The target was the molybdopterin synthase sulfur carrier subunit from a Thermanaeromonas species.

Target sequence: MEVKVSTILDLAQFLGTSELTVSVPAKATVMNVLEAVRELTGRDVREKIIAPETGDLKSFIRVFVEGRDVRFLQGLATPVNPGDTVLILPPAAGG

Starting nanobody, numbered sequentially along the chain: QVQLQESGGGLVQAGGSLRLSCAASGNVRSIKIMGWYRQAPGKEREFVAAILRTGLAVYADSVKGRFTISRDNAKNTVYLQMNSLKPEDTAVYYCASDVSGYWGQGTQVTVSS

Computed backbone of the complex, before any changes:
């Protein structure tokens, strides 16, 4: 199934684009979407947004699935549906 | 290249309202996301609200129900309607887009008690 990934600021620069569409398995989660972004682009957004010591999203990173903040859902295990937009908002650090 | 210009800040009493504007110019057809961040003195810049070209809007928890983001695609302008303002909303507000450039000077919002 296809899912859109949208982002802004430093993450858009890291990916070379602010929007892309990825293919994921049925019953995919946000984590599967992030894996598909790496497979498509060669750029691992997880390095920018996941704290390696906990495996959870870093502080001040916001991830939304169709406008719903995954911190109030199942985090990186939040399910996605066909045609969903996963919006990743980086911290405003930097320039 | 896209240029973003913030305006509409000011001094307002607690409980009051302000409307911020962010006008985009340049290669505006490439803009898919616009939004607002803010920075209070001594704090890190934090997310406030964003809106996609599709009209899907997202908000920080602290402003949900009080702030409304909207966009006028004909004018390439995004608005942040801020109601029920609190002293904690005092900050410099910065506009951002998915075709990002430099952070600008921002627009100061000051909420007095």
């Amino acid at each position: 199934m296809e899912v859109k990934v949208s982002t802004i600021l430093d993450l858009a620069q890291f990916l070379g684009t602010s929007e892309l569409t990825v293919s994921v398995p049925a019953k995919a989660t946000v984590m599967n979407v992030l894996e598909a972004v790496r497979e498509l682009t060669g750029r691992d957004v997880r390095e920018k947004i996941i704290a390696p010591e906990t495996g959870d999203l870093k502080s001040f990173i916001r991830v939304f699935v169709e406008g719903r903040d995954v911190r109030f859902l199942q985090g990186l295990a939040t399910p996605v549906n066909p045609g969903d937009t996963v919006l990743i908002l980086p911290p405003a650090a930097g320039g | 290249q896209v240029q973003l210009q913030e305006s509409g800040g000011g001094l307002v009493q607690a409980g009051g309202s302000l409307r911020l504007s962010c006008a985009a110019s340049g290669n505006v057809r490439s803009i898919k996301i616009m939004g607002w961040y803010r920075q209070a003195p001594g704090k890190e810049r934090e997310f406030v609200a964003a809106i996609l070209r599709t009209g899907l809007a997202v908000y920080a928890d602290s402003v949900k129900g009080r702030f409304t983001i909207s966009r006028d695609n004909a004018k390439n302008t995004v608005y942040l309607q801020m109601n029920s303002l609190k002293p904690e909303d005092t900050a410099v507000y910065y506009c951002a887009s998915d075709v990002s450039g430099y952070w600008g000077q921002g627009t100061q919002v000051t909420v007095s008690s």

All structures and effects on binding described here were computed rather than measured, and may be mistaken.

## Design 1: Positions 58 and 98

The nanobody mutations Val58→Tyr in CDR2 and Asp98→Tyr in CDR3 were predicted to diminish binding greatly. Val58 had packed against target Phe64, Gly67 and Leu87, while Asp98 had hydrogen-bonded to target Ser18. With bulky rings at both sites, no reliable complex emerged, and the starting nanobody remained the current lead.

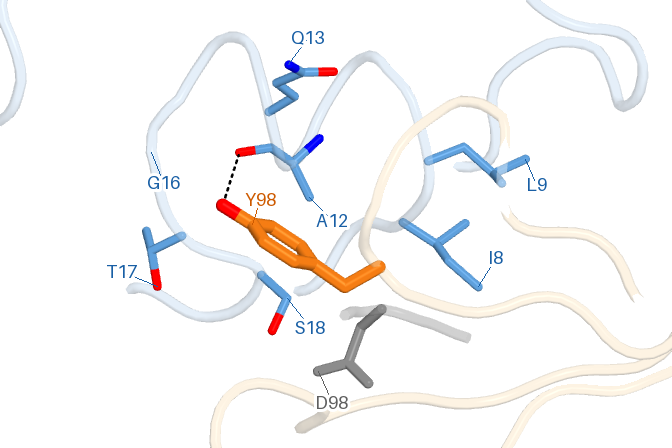
Asp98→Tyr near target Ile8, Leu9 and Ser18, with the old side chain gray, the new one orange and target residues blue. Throughout, dashed lines are the polar contacts of just the one model drawn; only those that persist from model to model count as bonds in the text.

## Design 2: Positions 54 and 96

With Thr54→Asn in CDR2 and Ala96→Met in CDR3, predicted affinity increased, and this design became the current lead. Thr54 had lacked a stable contact, and Ala96 had only grazed target Ile8 and Leu9. Neither new side chain engaged the target consistently, so the contacts did not explain the gain.

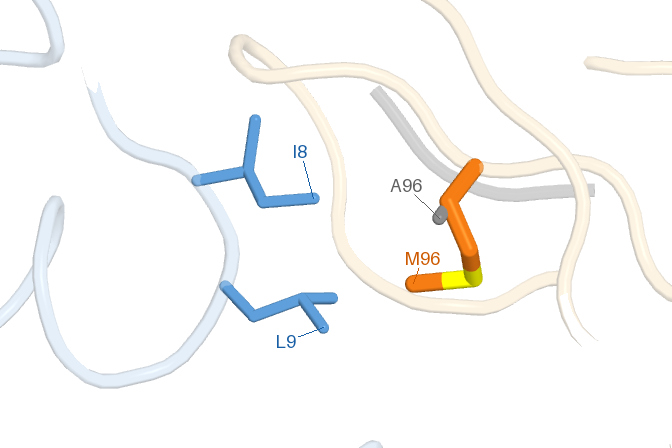
Ala96→Met beside target Ile8 and Leu9.

## Design 3: Position 58

On its own, Val58→Tyr was computed to be highly unfavorable and was discarded. Valine's packing on target Phe64, Gly67 and Leu87 gave way to an uncertain binding mode. Tyrosine was probably too large for this site, which could also account for Design 1.

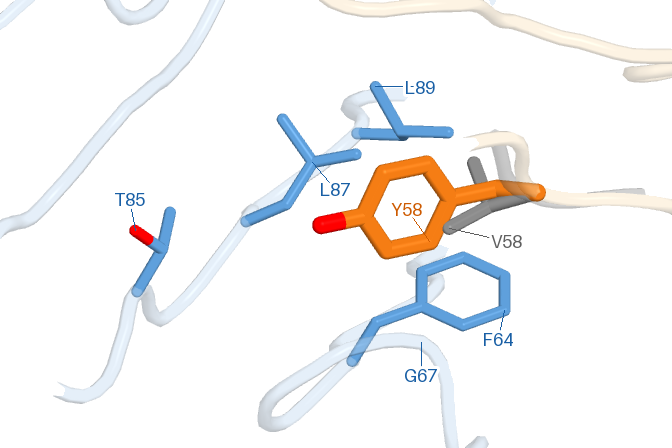
Val58→Tyr among target Phe64, Gly67 and Leu87.

## Design 4: Positions 33 and 56

Combining Ile33→Thr in CDR1 with Leu56→His in CDR2 sharply decreased predicted affinity. In the current lead, Ile33 lay against target Ser6, Thr7 and Ile8, and Leu56 against target Glu66 and Thr85. The variant could not be placed reliably and was dropped. More polar side chains may have weakened the packing at either site.

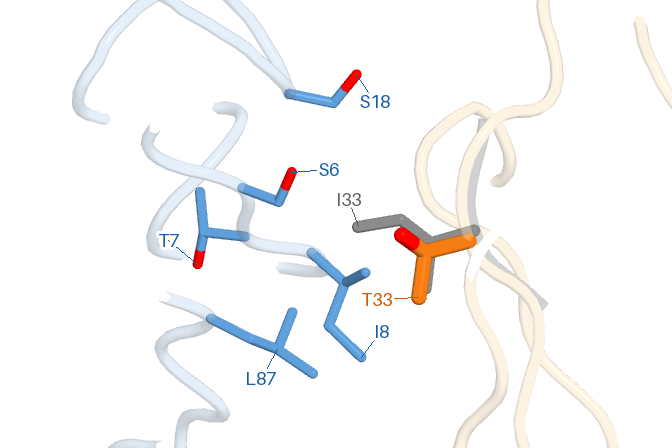
Ile33→Thr beside target Ser6, Thr7 and Ile8.

## Design 5: Positions 33 and 52

Ile33→Val, paired with Leu52→Tyr in CDR2, was expected to hurt binding severely and was not kept. Valine shortened the side chain resting on target Ser6, Thr7 and Ile8, while tyrosine added bulk where leucine had brushed target Ser6, Thr85 and Leu87. Lost packing and crowding were both plausible, but there was no dependable structure to distinguish them.

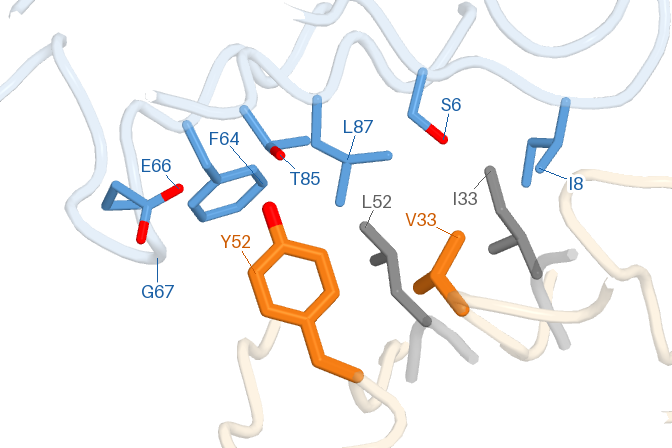
Ile33→Val and Leu52→Tyr with target Ser6, Ile8, Thr85 and Leu87.

## Design 6: Positions 33 and 56

With Ile33→Thr and Leu56→Tyr, predicted affinity was far lower, so the current lead stood. The original residues had packed on target Ser6 through Ile8 and on target Glu66 and Thr85, respectively; the new contacts could not be established. Like Designs 4 and 5, this suggested a need for Ile33, although that residue was never changed alone.

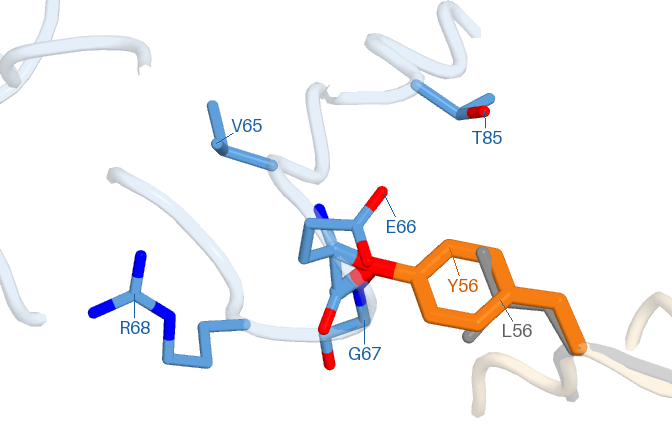
Leu56→Tyr near target Glu66, Gly67 and Thr85.

## Design 7: Positions 58 and 59

The adjacent CDR2 mutations Val58→Thr and Tyr59→Phe were computed to be unfavorable and were set aside. Thr58 retained valine's contacts with target Phe64 and Gly67 but lost Leu87. Either ring at position 59 only skimmed target Phe64. The missing hydrophobic contact with Leu87 offered one explanation, though the two mutations were not separated.

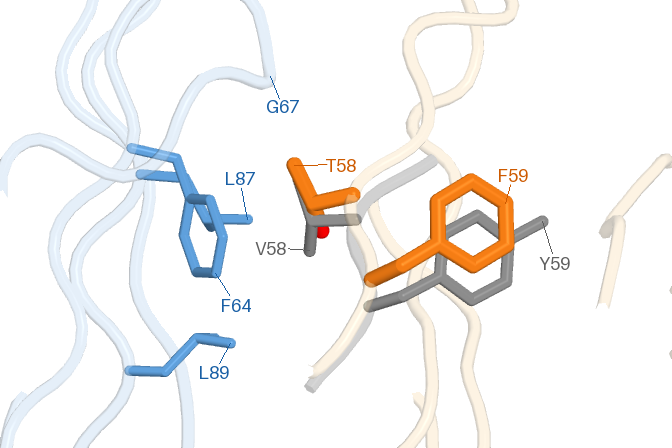
Val58→Thr and Tyr59→Phe near target Phe64, Gly67 and Leu87.

## Design 8: Position 58

Val58→Asn was predicted to boost binding and joined Asn54 and Met96 in the current lead. Asn58 gave up target Gly67 but still packed on Phe64 and Leu87, and nanobody Leu52 gained a contact with target Thr85. Since a polar residue was accepted here, a compact shape that reached Leu87 may have mattered more than hydrophobicity.

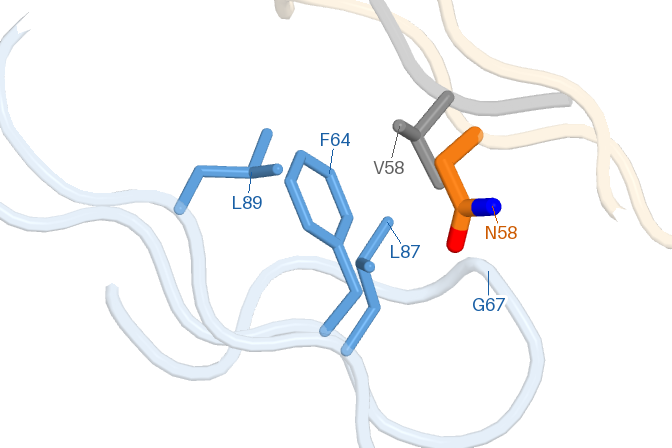
Val58→Asn among target Phe64, Gly67, Leu87 and Leu89.

## Design 9: Positions 56 and 58

Leu56→Ile together with the reversion Asn58→Val left predicted affinity essentially unchanged, and the current lead was retained. Ile56 kept target Glu66 but lost Thr85, Val58 regained target Gly67, and nanobody Phe47 lost target Phe64. Given Design 8, isoleucine may have offset a cost of restoring valine.

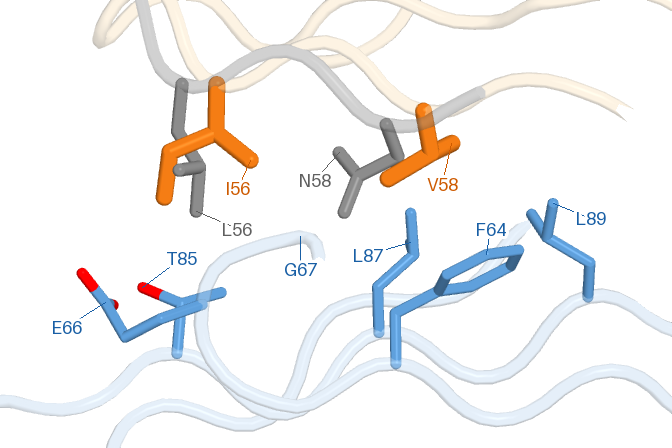
Leu56→Ile and Asn58→Val with target Phe64, Glu66, Gly67 and Thr85.

## Design 10: Position 32

After Lys32→Arg in CDR1, predicted affinity decreased, and lysine was kept. Lys32 had packed on target Glu19. Arginine preserved that contact, formed a salt bridge with the same glutamate and hydrogen-bonded to target Ser18. These apparently useful additions did not explain the decline, a reminder that extra polar contacts need not improve a design.

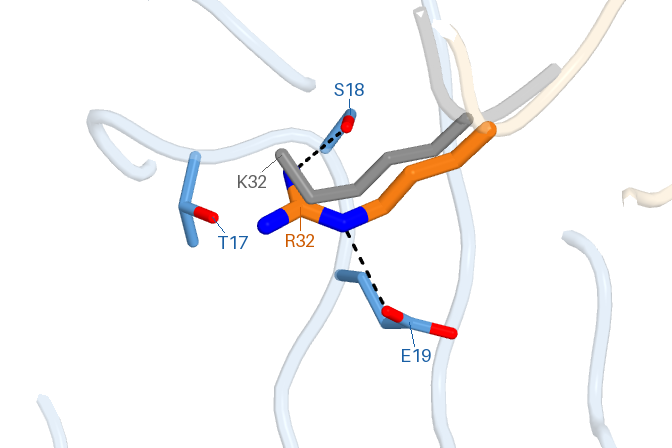
Lys32→Arg beside target Thr17, Ser18 and Glu19.

## Design 11: Positions 33 and 58

The pair Ile33→Val and Asn58→Val was expected to hurt binding and was not adopted. The shorter Val33 held target Ile8 but no longer reached Ser6 or Thr7. Val58 and nanobody Leu56 both picked up target Gly67, while Leu52 and Leu56 lost target Thr85. Reduced CDR1 packing may have contributed, but reversing the gain of Design 8 could have been enough.

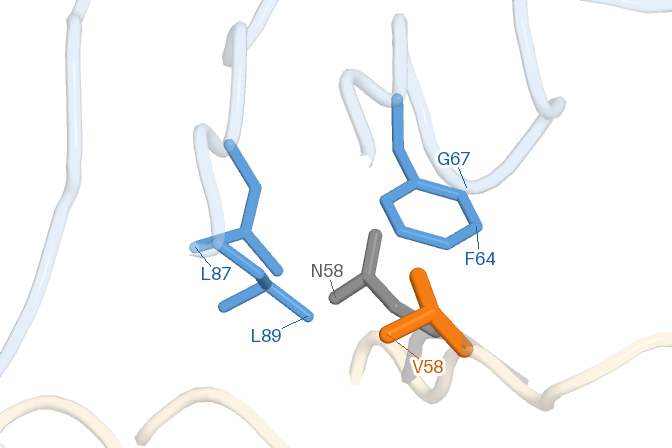
Asn58→Val near target Phe64, Gly67 and Leu87.

## Design 12: Position 102

Tyr102→His in CDR3 was computed to be roughly neutral, and the current lead kept its tyrosine. Tyr102 had rested on target Leu9, whereas histidine found no lasting partner. That contact therefore appeared dispensable.

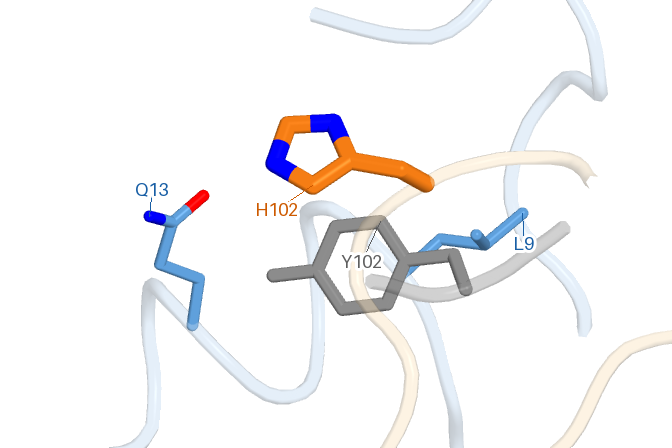
Tyr102→His near target Leu9 and Gln13.

## Design 13: Positions 32 and 56

Introducing Lys32→Tyr and Leu56→Lys made predicted affinity much lower, and neither was carried forward. Position 32 moved from target Glu19 to Ile8, and position 56 exchanged packing on target Glu66 and Thr85 for a salt bridge with Glu66. The nanobody also sat differently on the target, so the charge pair apparently could not make up for the original arrangement.

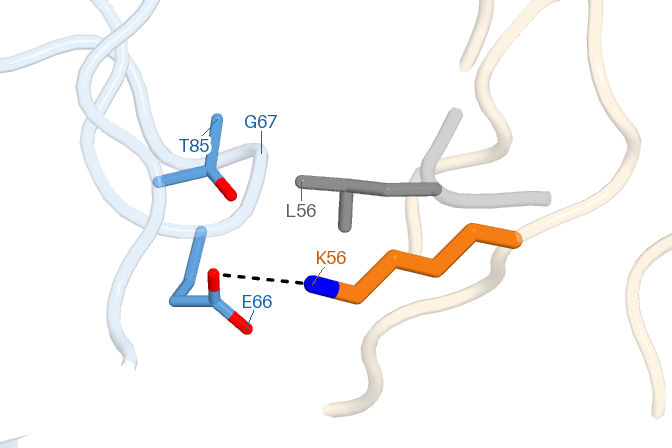
Leu56→Lys beside target Glu66, Gly67 and Thr85.

## Design 14: Positions 34 and 56

Met34→Val in CDR1, combined with Leu56→Ile, was predicted to boost binding greatly, and both entered the current lead. Neither residue at position 34 made a steady target contact, and Ile56 kept target Glu66 while losing Thr85.

Elsewhere, nanobody Tyr37 shifted from target Ile8 to Leu9, Phe47 gained target Arg62, Leu52 gained target Leu87, and Met96 lost a contact it had by then made with target Ile8. The two β-branched residues may have adjusted how the binding face settled, but neither could be credited alone.

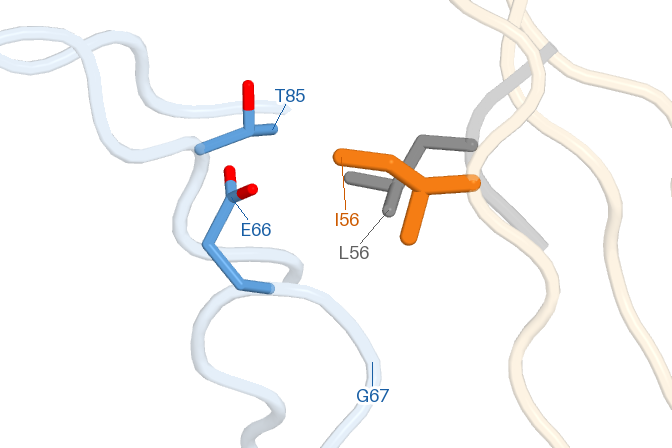
Leu56→Ile beside target Glu66, Gly67 and Thr85.

## Design 15: Positions 52 and 59

Leu52→Gly with Tyr59→Leu was computed to be strongly unfavorable and was rejected. Leu52 had covered target Thr85 and Leu87, whereas Tyr59 had scarcely reached target Phe64. The variant gave no trustworthy complex. Glycine removes the side chain and loosens the backbone, making it the likelier, though unproven, cause.

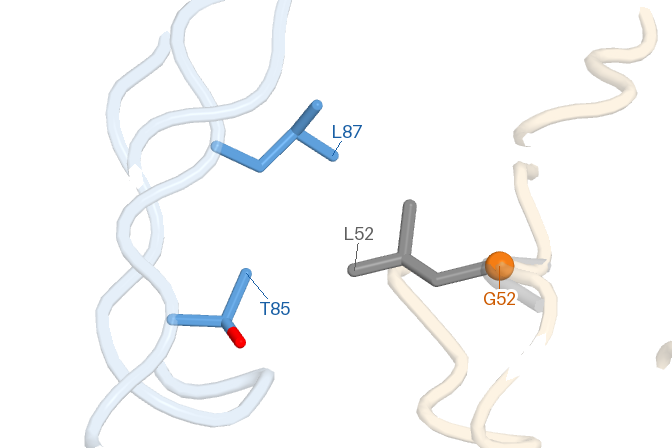
Leu52→Gly, overlaid on the earlier design's pose, with target Thr85 and Leu87.

## Design 16: Position 32

When Lys32→Arg was made in the updated lead, predicted affinity decreased steeply, and lysine again stayed. Lys32 had still packed on target Glu19, but this time the arginine variant had no well-defined placement. Its larger guanidinium group may have suited this site poorly in both backgrounds.

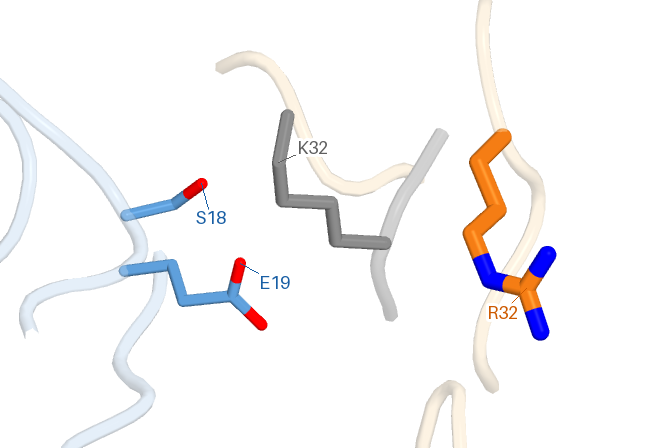
Lys32→Arg, overlaid on the earlier design's pose, with target Ser18 and Glu19.

## Design 17: Positions 57 and 59

In CDR2, Ala57→Leu and Tyr59→Phe were predicted to diminish binding and were not retained. Before and after, these positions only grazed target Gly67 and Phe64, respectively. However, nanobody Tyr37 lost target Leu9 and Leu52 lost target Thr85, suggesting an indirect effect. Tyr59→Phe had also accompanied the decline in Design 7 but was never tested alone.

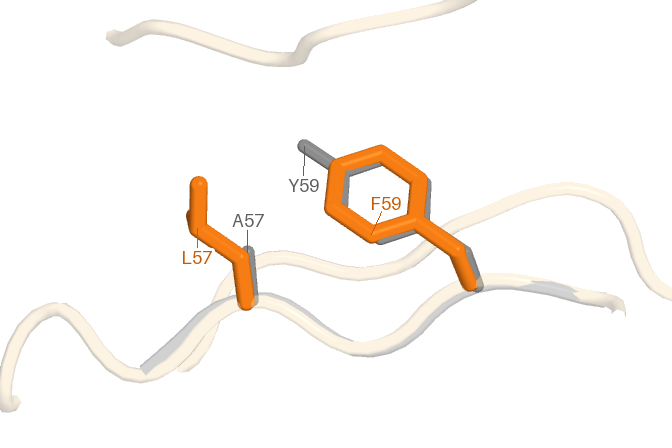
Ala57→Leu and Tyr59→Phe, with no target residue near enough to show.

## Design 18: Position 57

Ala57→Val made little difference to predicted affinity, leaving the current lead in place. Like alanine, valine made only glancing contact with target Gly67. Packing on target Thr85 passed from nanobody Leu52 to Ile56, perhaps an even exchange.

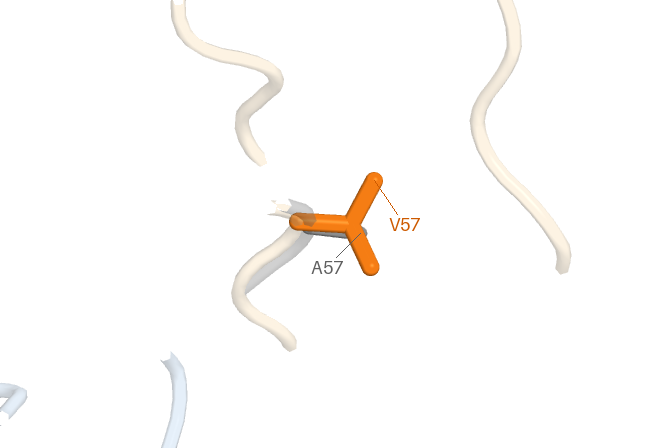
Ala57→Val, with no target residue near enough to show.

## What the predictions favor

Design 14 was the best overall, with a confidently modelled interface and far higher predicted affinity than the starting nanobody. It carried Met34→Val, Thr54→Asn, Leu56→Ile, Val58→Asn and Ala96→Met.

Final sequence: QVQLQESGGGLVQAGGSLRLSCAASGNVRSIKIVGWYRQAPGKEREFVAAILRNGIANYADSVKGRFTISRDNAKNTVYLQMNSLKPEDTAVYYCMSDVSGYWGQGTQVTVSS

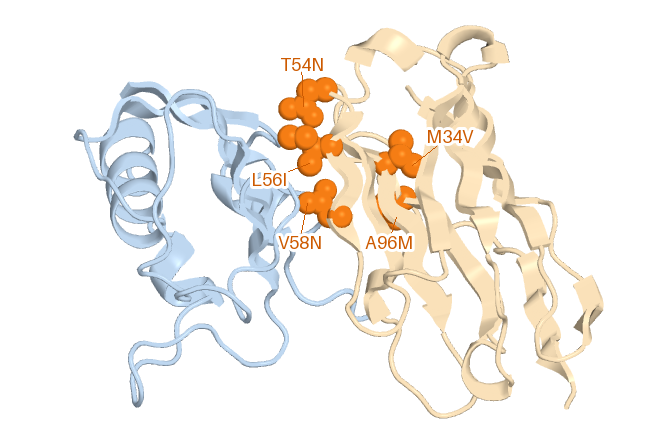
The final complex, with the target pale blue, the nanobody pale orange and side chains that differ from the start as orange spheres.

The predictions favor a binder that covers two largely hydrophobic areas of this target. On the target's loops, Ile8 took nanobody Ile33, Leu9 took Met96 and the framework aromatics Tyr37 and Trp103, and Ala92 met those same rings and Arg45. On its strands, nanobody Phe47 covered Arg62, Phe64 and Leu89, Leu52 covered Thr85 and Leu87, and the compact Asn58 fitted against Phe64 and Leu87.

Around these areas, nanobody Asn54 and Asp98 hydrogen-bonded to target Thr85 and Ser18, respectively, while Lys32, Ile56 and Asp61 packed on target Glu19, Glu66 and Phe72.

The preferred pattern is aliphatic side chains at binder positions 33, 52 and 56, with Val34 accompanying Ile56, asparagine at 58 and lysine at 32. The clearest things to avoid are tyrosine at 58 and arginine at 32. Paired mutations also argue, less directly, against a smaller or more polar residue at 33, glycine or tyrosine at 52, aromatic or positively charged residues at 56, and replacing Tyr59. Overall, predicted affinity favors closely fitted packing over added bulk or new salt bridges.